The target is a mitogen-activated protein kinase.

Target sequence: MATRWYRAPEIMLNSKGYTKPIDIWSVGCLLAEMLSNQPIFPGKHYQNQLNHILGILGSPSPEDLNCIINMKSQNYLQPLPSKTKVAWAKLFPKSDFKALDLLDRMLTFNPNKQITLEEALAHPYLEQYYHPTDEPVARNLSPLTWSWMIYPRSG

Starting minibinder: MKDIEELFERALKKLKDMMKKRRKKKSFLGDDDDFDDDDDTDEFIKRLIKLLKLIYKALKKKQ

Predicted structure:
């Protein structure tokens, strides 16, 4: 079983710019695998892997392609037929909609739009089981209160 | 259909195996394998495992 089945597309397409050791994408693939008892993206090689991913997620937008620095990767992606996203409920018709919402946010092509680890732990699907050990979640995760406090005073 | 516990144990093993491969590549590259970078990586990995365990608990309840 190849580890590439759990590797995020941005890492596959731009290893120079993205070197995360393990990411949320991998856990998303494992969630999907637990829902269906089979790997969601069982690619035989890099191009086949990417085709599996795009076959479900659909073609990335131009904004999402900005994650790719490698021109050869863009040249491969650009001429592909446009693909529409497949609904997760169609792939997993017996699954809880909250589980599928979490899955959707984890299996996002653009890492800047992907749910963070903290956000995933706090997701409504897991709400009854998540117990933050040291801090209130709202205070740590809220940009409303803390993002204004970062300017030094020069005298 | 396989039992959700068996599926979770397989998923957990896969996640841990992927983490071990990344640790070995770090050790191969440098002398820094026992410093702050390791601590940050270990904490992130522990939280990923926690996330997978929470997912298992939610799936086990059959939401």
């Amino acid at each position: 079983m190849a580890t590439r089945w759990y590797r995020a597309p941005e890492i596959m397409l731009n290893s120079k710019g993205y070197t995360k050791p393990i990411d949320i994408w991998s856990v998303g693939c494992l969630l999907a695998e637990m829902l269906s008892n089979q790997p969601i993206f069982p690619g035989k090689h890099y191009q086949n892997q990417l085709n599996h991913i795009l076959g479900i997620l659909g073609s990335p937008s131009p904004e999402d392609l900005n994650c790719i620095i490698n021109m050869k990767s863009q040249n491969y992606l650009q001429p592909l037929p446009s693909k529409t996203k497949v609904a997760w409920a169609k792939l997993f018709p017996k699954s809880d909609f909250k589980a599928l919402d979490l899955l959707d946010r984890m299996l996002t092509f653009n890492p800047n739009k992907q749910i963070t680890l903290e956000e995933a732990l706090a997701h409504p699907y897991l709400e009854q089981y998540y117990h933050p050990t040291d801090e209130p979640v709202a205070r740590n995760l809220s940009p409303l209160t803390w993002s204004w406090m970062i300017y030094p005073r020069s005298g | 259909m396989k039992d959700i516990e068996e599926l979770f144990e397989r998923a957990l093993k896969k996640l841990k195996d992927m983490m071990k491969k990344r640790r070995k590549k770090k050790s191969f590259l440098g002398d820094d394998d026992d410093f702050d970078d390791d601590d940050d990586t270990d904490e992130f990995i522990k939280r990923l495992i926690k996330l997978l365990k929470l997912i298992y608990k939610a799936l086990k309840k059959k939401q």

All structures and binding changes below are computational predictions, not experimental observations.

Should the binder carry K2Y+L15Y+L52W, its affinity is predicted to fall. Binder L15 and L52 both start against target L30. W52 spreads onto target L31 and M34 too, Y15 turns to target P21, and Y2 has no stable partner. The binder shifts and its L7 leaves the surface, perhaps because the new rings crowd a spot that fits leucines. The starting design remains the template, meaning the best design so far, from which each mutant is made.

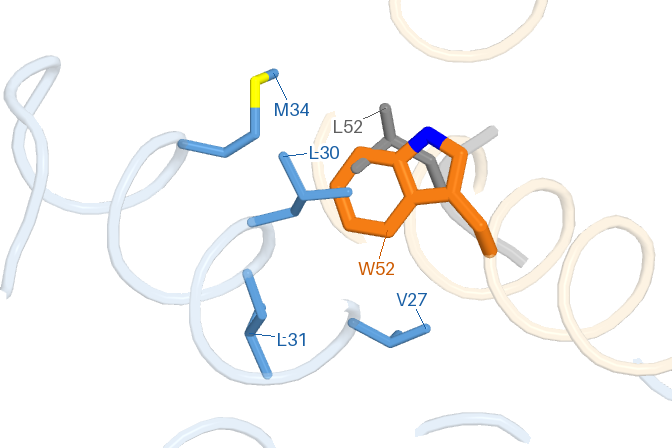
L52W beside target V27, L30, L31 and M34, with the old side chain gray, the new one orange and target residues blue. Only one of the repeated predictions is pictured each time, with dashes for its possible hydrogen bonds; the discussion ignores those that don't recur across predictions.

The L7F mutant is predicted to be a weaker binder than the template. L7 lies against target M34 and N37, while the phenylalanine keeps M34 but trades N37 for L30 and E33. Binder F8 and A11 both lose M34, suggesting that the ring makes room for itself at its neighbours' expense.

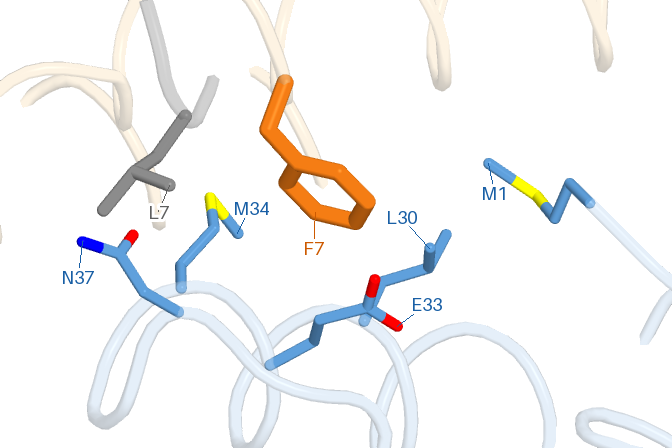
L7F with target L30, E33, M34 and N37.

Mutant R47Y+I55V+L59V is modelled as affinity-lowering. Tyrosine cannot reproduce the salt bridge from R47 to target E118, and neither Y47 nor V59 holds a lasting contact. The binder repositions, taking residue 55 from target L31 and L126 over to I22 and L117. The lost charge pair and the shorter hydrophobic side chains could each contribute.

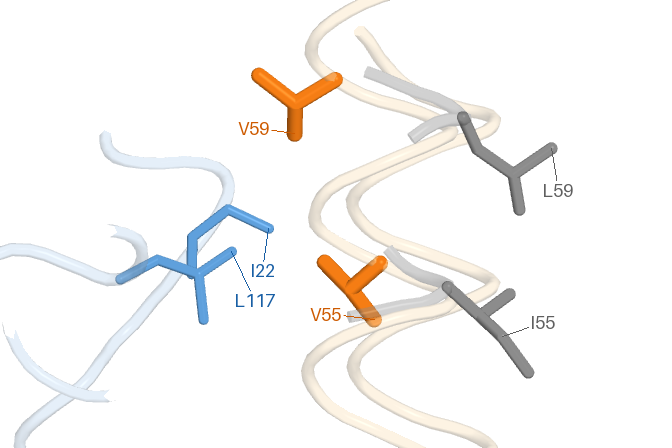
I55V+L59V near target I22 and L117, with the old binder superimposed on the new pose.

K53Y+L54M+K57L renders the binder more potent at binding the target, according to the prediction. The long, flexible methionine retains target L126, Y129 and Y130 and also reaches L121. L57 still leans on target Y129 and adds a backbone hydrogen bond to it, while residue 53 has no regular partner before or after. Fuller coverage of this leucine and tyrosine patch is a plausible cause, though no single mutation can take the credit. All three go into the template.

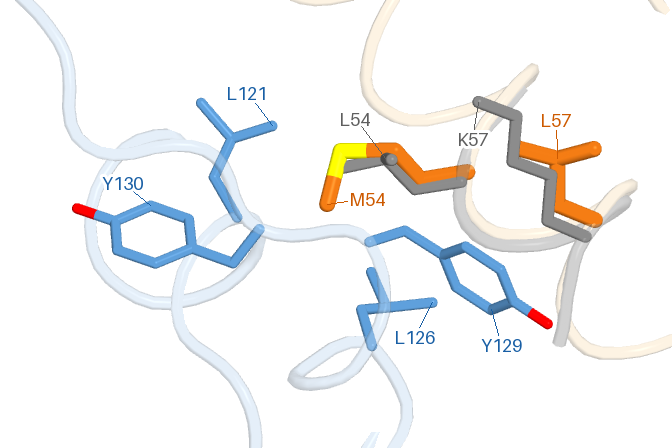
L54M+K57L with target L121, L126, Y129 and Y130.

It would seem that L51N leaves predicted affinity far lower. L51 nestles among target V27, M106, L117, A120 and L121, and the mutant cannot be placed reliably on the target at all. The likely reason is that an amide would have to shed its water to enter a pocket with no polar side chains to bond to. This single mutation marks L51 as an anchor, and it stays.

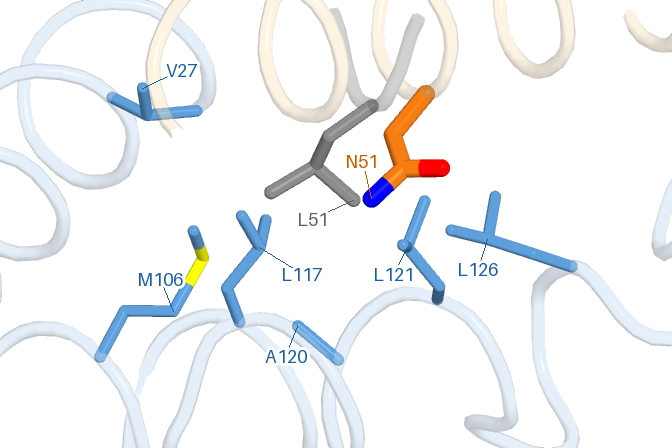
L51N overlaid on the earlier design's pose, among target V27, M106, L117, A120 and L121.

Should the binder carry R22V, its affinity is expected to hold about steady. Binder R22 rests on target Y18 and forms a salt bridge with target D23, whereas valine sits against target P21. Binder M18 and L48 gain target I22 as other contacts lapse. It looks like an even trade, and the template is unchanged.

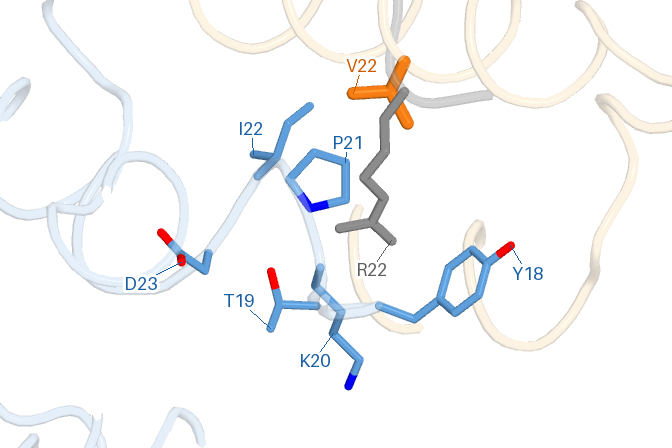
R22V with target Y18, P21, I22 and D23.

The R22M mutant is essentially no different from the template in predicted binding. Like valine, methionine gives up target Y18 and D23 for P21 while its neighbours gain target I22. The salt bridge appears replaceable, but a long nonpolar side chain brings no net benefit, so it is not adopted.

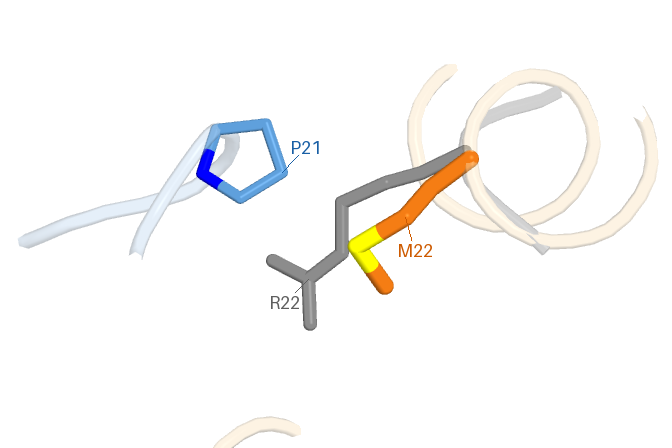
R22M and target P21, with the old binder superimposed on the new pose.

Mutant A11F+F44E+M54W is computed to be affinity-lowering. F11 keeps target L30 and exchanges M34 for M1, Y6 and I22. The binder shifts, and its K14 loses a hydrogen bond to target Y6. E44 forms a salt bridge with target K20 but forfeits the phenylalanine's contact with L117, while W54 has the same partners as the methionine. The new contacts apparently do not repay the disruption, and the template stands.

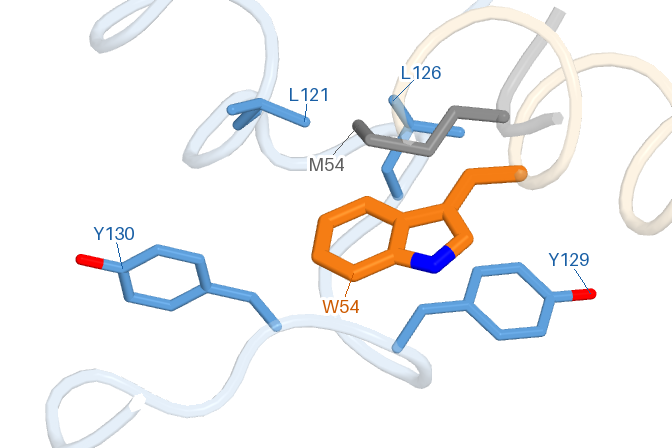
M54W with target L121, L126, Y129 and Y130, the old binder overlaid on the new pose.

R22A renders the binder more potent in predicted binding. Alanine also swaps target Y18 and D23 for P21, but this time the binder settles into a new pose, with its L15 and M18 on target I22 and its M19 on P21. Valine and methionine remove the same charge and touch the same proline without a gain, so small size is probably what counts, perhaps by letting the first helix seat better against this loop. R22A joins the template.

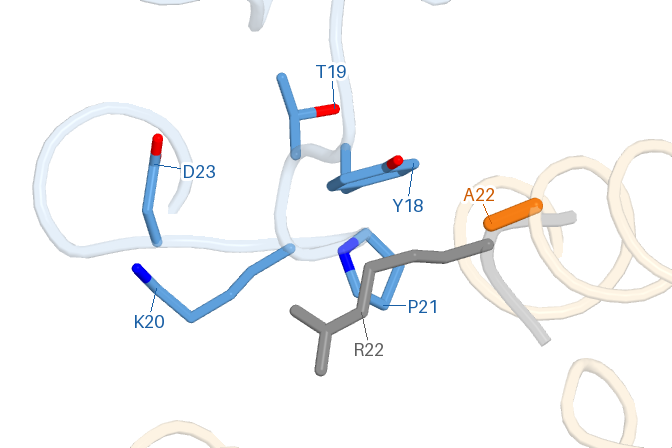
R22A with target Y18, K20, P21 and D23.

It would seem that K2T+I45Q+I55L leaves computed affinity about where it was. Binder residue 2 lets go of target N37, and residue 45 of target P21 and I22. L55 keeps target L31 and L126 and exchanges L102 for Y125. The lost contacts may be minor, or the leucine may offset them. None of these mutations is kept.

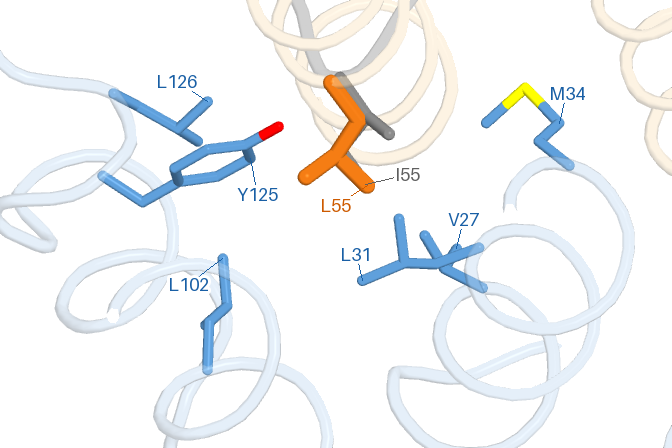
I55L among target L31, L102, Y125 and L126.

Should the binder carry A11D+Y53F+L57M, its affinity is predicted to fall sharply. M57 preserves both interactions with target Y129, and residue 53 still has no consistent partner. Suspicion therefore falls on D11, which puts a negative charge against hydrophobic target L30 and loses M34, although it is not tested alone. The binder also shifts, pulling its L7 off target M34 and N37. The mutant is discarded.

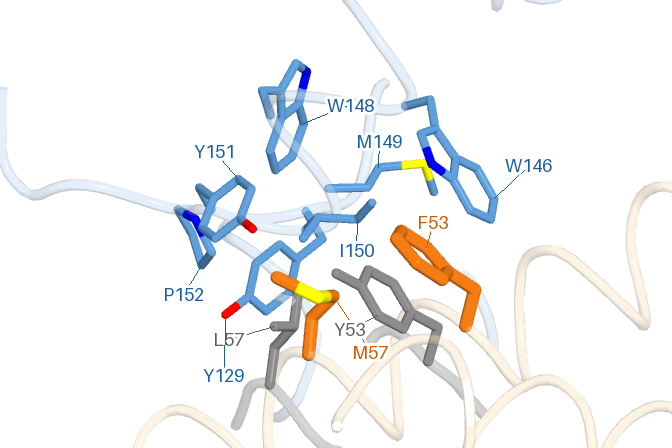
Y53F+L57M with target Y129, W146, W148 and M149.

The I4M+L7I+K46H mutant is modelled as a weaker binder than the template. Residues 4 and 46 only graze the target before and after, while I7 keeps target M34 but loses N37. L7F also loses N37, hinting that leucine's shape suits position 7, but so small a contact change does not fully explain the result.

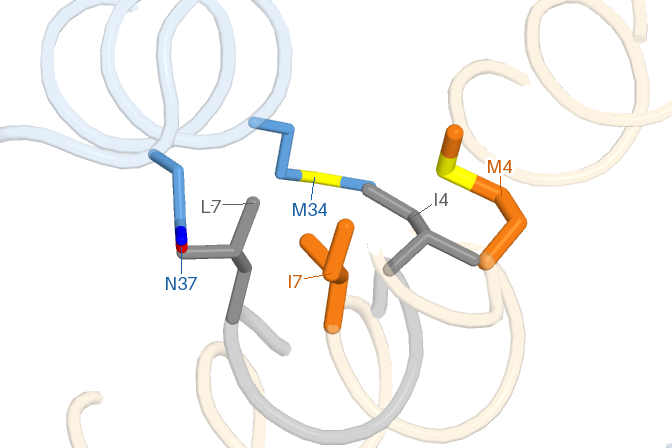
I4M+L7I beside target M34 and N37.

Mutant A11I+I45V+A58R is predicted to be strongly affinity-lowering. No dependable bound structure emerges, so only the template's contacts offer clues: A11 faces target L30 and M34, I45 faces P21 and I22, and A58 faces Y125. Extra bulk at 11 or a charge at 58 could be responsible, but the effects cannot be separated. The template stays as it is.

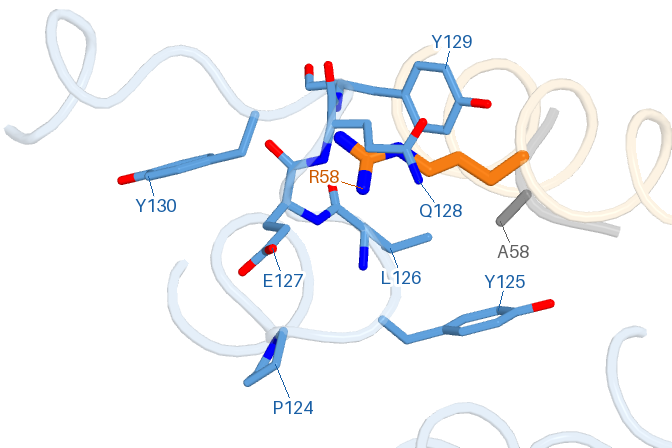
A58R overlaid on the earlier design's pose, near target Y125, L126, Q128 and Y129.

K2P+L15I+K50R renders the binder more potent in modelled binding. P2 still touches target N37, and I15 still touches target I22 and L30. The clearest change is at 50, where lysine only brushes the surface but arginine, with its longer reach and broad charged head, forms a salt bridge with target E135. Binder M1 also gains target S36 and N37, and binder L51 gains M106, so the bridge may be only part of the benefit. All three mutations enter the template.

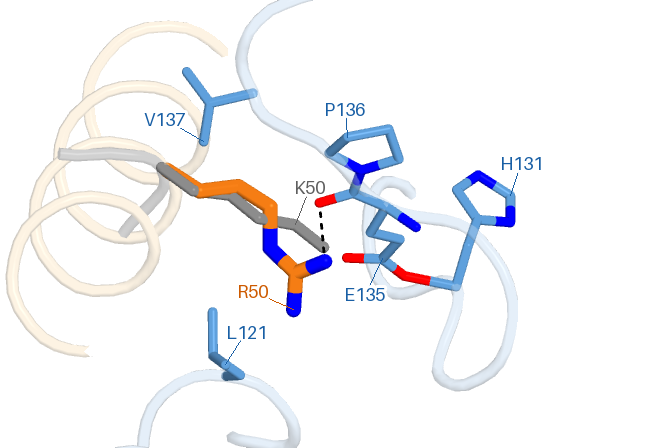
K50R with target L121, H131, E135 and V137, the old binder superimposed on the new pose.

It would seem that K14I+M18Q+M19A leaves predicted affinity much lower. Binder K14 does two jobs: its carbon chain lies along the target surface, and its amine bonds to target Y6 and E33. Isoleucine still meets target M1, Y6 and L30 but can make neither polar interaction. Meanwhile, Q18 loses target T3 and Y6, and A19 loses W148 and scarcely reaches P21. These losses probably add up, and the template keeps all three original residues.

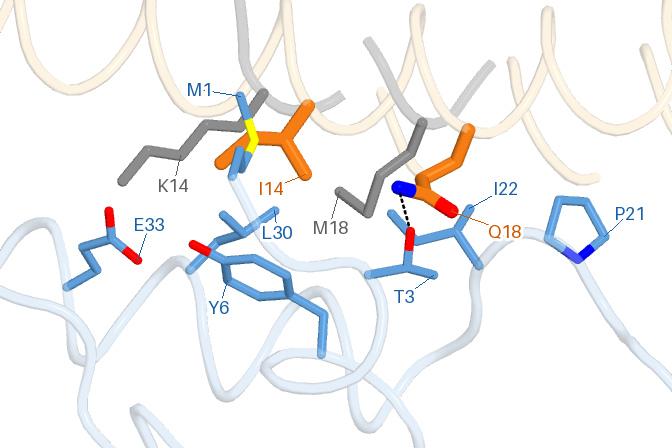
K14I+M18Q with target T3, Y6, P21, I22, L30 and E33.

Should the binder carry A58L, its computed affinity holds roughly steady. Alanine touches only target Y125, whereas leucine also reaches L126, Q128 and Y129. However, binder I55 loses L126 and binder L57 loses its backbone hydrogen bond to Y129. There seems to be room for a larger side chain, but with gains and losses cancelling. The template retains alanine.

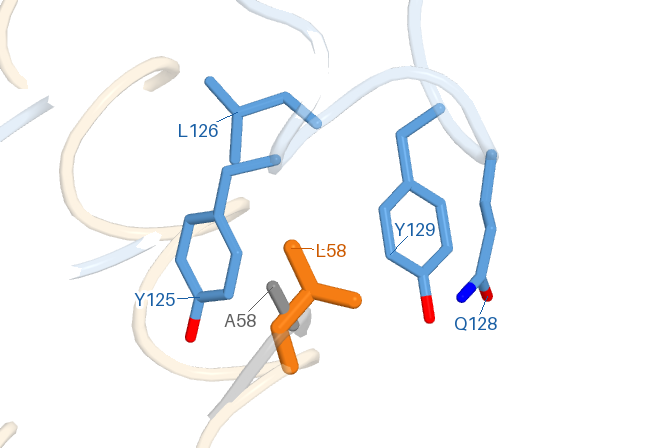
A58L with target Y125, L126, Q128 and Y129.

The K46R mutant is predicted to bind about as well as the template, and is not carried forward. Lysine skims target W146 and arginine skims target L141. Unlike the same substitution at position 50, this one finds no acidic partner, which may be why it makes little difference.

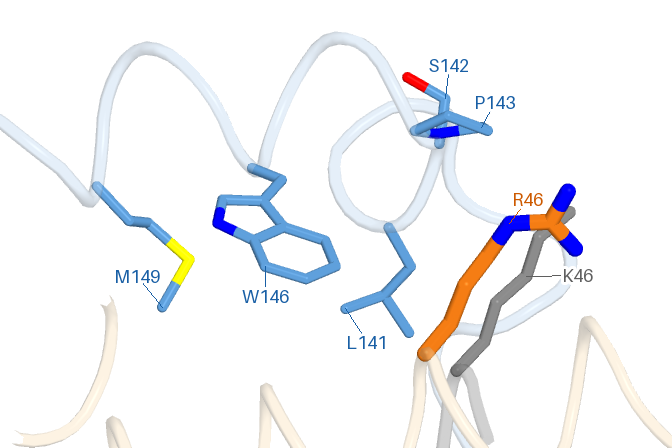
K46R near target L141, P143, W146 and M149.

Mutant K25F+R47A+K62R is modelled as affinity-preserving. F25 makes no persistent contact, and R62 maintains the lysine's salt bridge with target D96. A47 still touches target L117 but loses the bridge to E118, suggesting that this pair is dispensable here and may not be the main problem in R47Y+I55V+L59V. The template is unchanged.

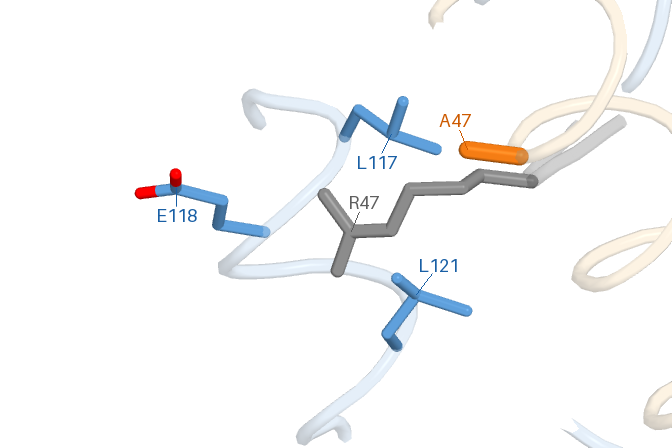
R47A with target L117, E118 and L121.

The best design overall carries K2P+L15I+R22A+K50R+K53Y+L54M+K57L. It is predicted to bind far better than the starting minibinder, with a confidently modelled interface.

Final sequence: MPDIEELFERALKKIKDMMKKARKKKSFLGDDDDFDDDDDTDEFIKRLIRLLYMIYLALKKKQ

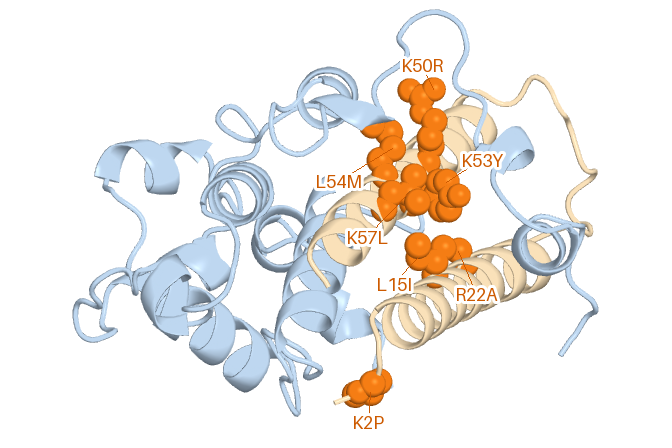
The whole final complex, with the target pale blue, the binder pale orange and side chains that differ from the start as orange spheres.

For this target, the predictions favor two binder helices presenting a closely fitted, mostly aliphatic face. On the second helix, the best-supported requirement is a hydrophobic anchor, L51, in the pocket formed by target V27, M106, L117, A120 and L121. Around it, they favor leucine at 52 and 59, isoleucine or leucine at 55, and M54 and L57 on the patch around target Y129. On the first helix, they favor leucine at 7, leucine or isoleucine at 15, methionine at 18 and 19, and small side chains at 11 and 22, where alanines face target L30 and P21 respectively.

Charge appears most useful where it has a specific partner, as binder K14 has in target E33 and Y6, and binder R50 in target E135, though both readings come from combined mutations. The salt bridges from binder positions 22 and 47 look expendable. The predictions argue against a polar residue at 51 and an aromatic ring at 7. With less certainty, they also argue against bulk or charge at 11, large rings at 15 and 52, shortening 55 and 59, and removing the amine at 14. A larger side chain that gains contacts by displacing its neighbours tends to bring no predicted benefit here.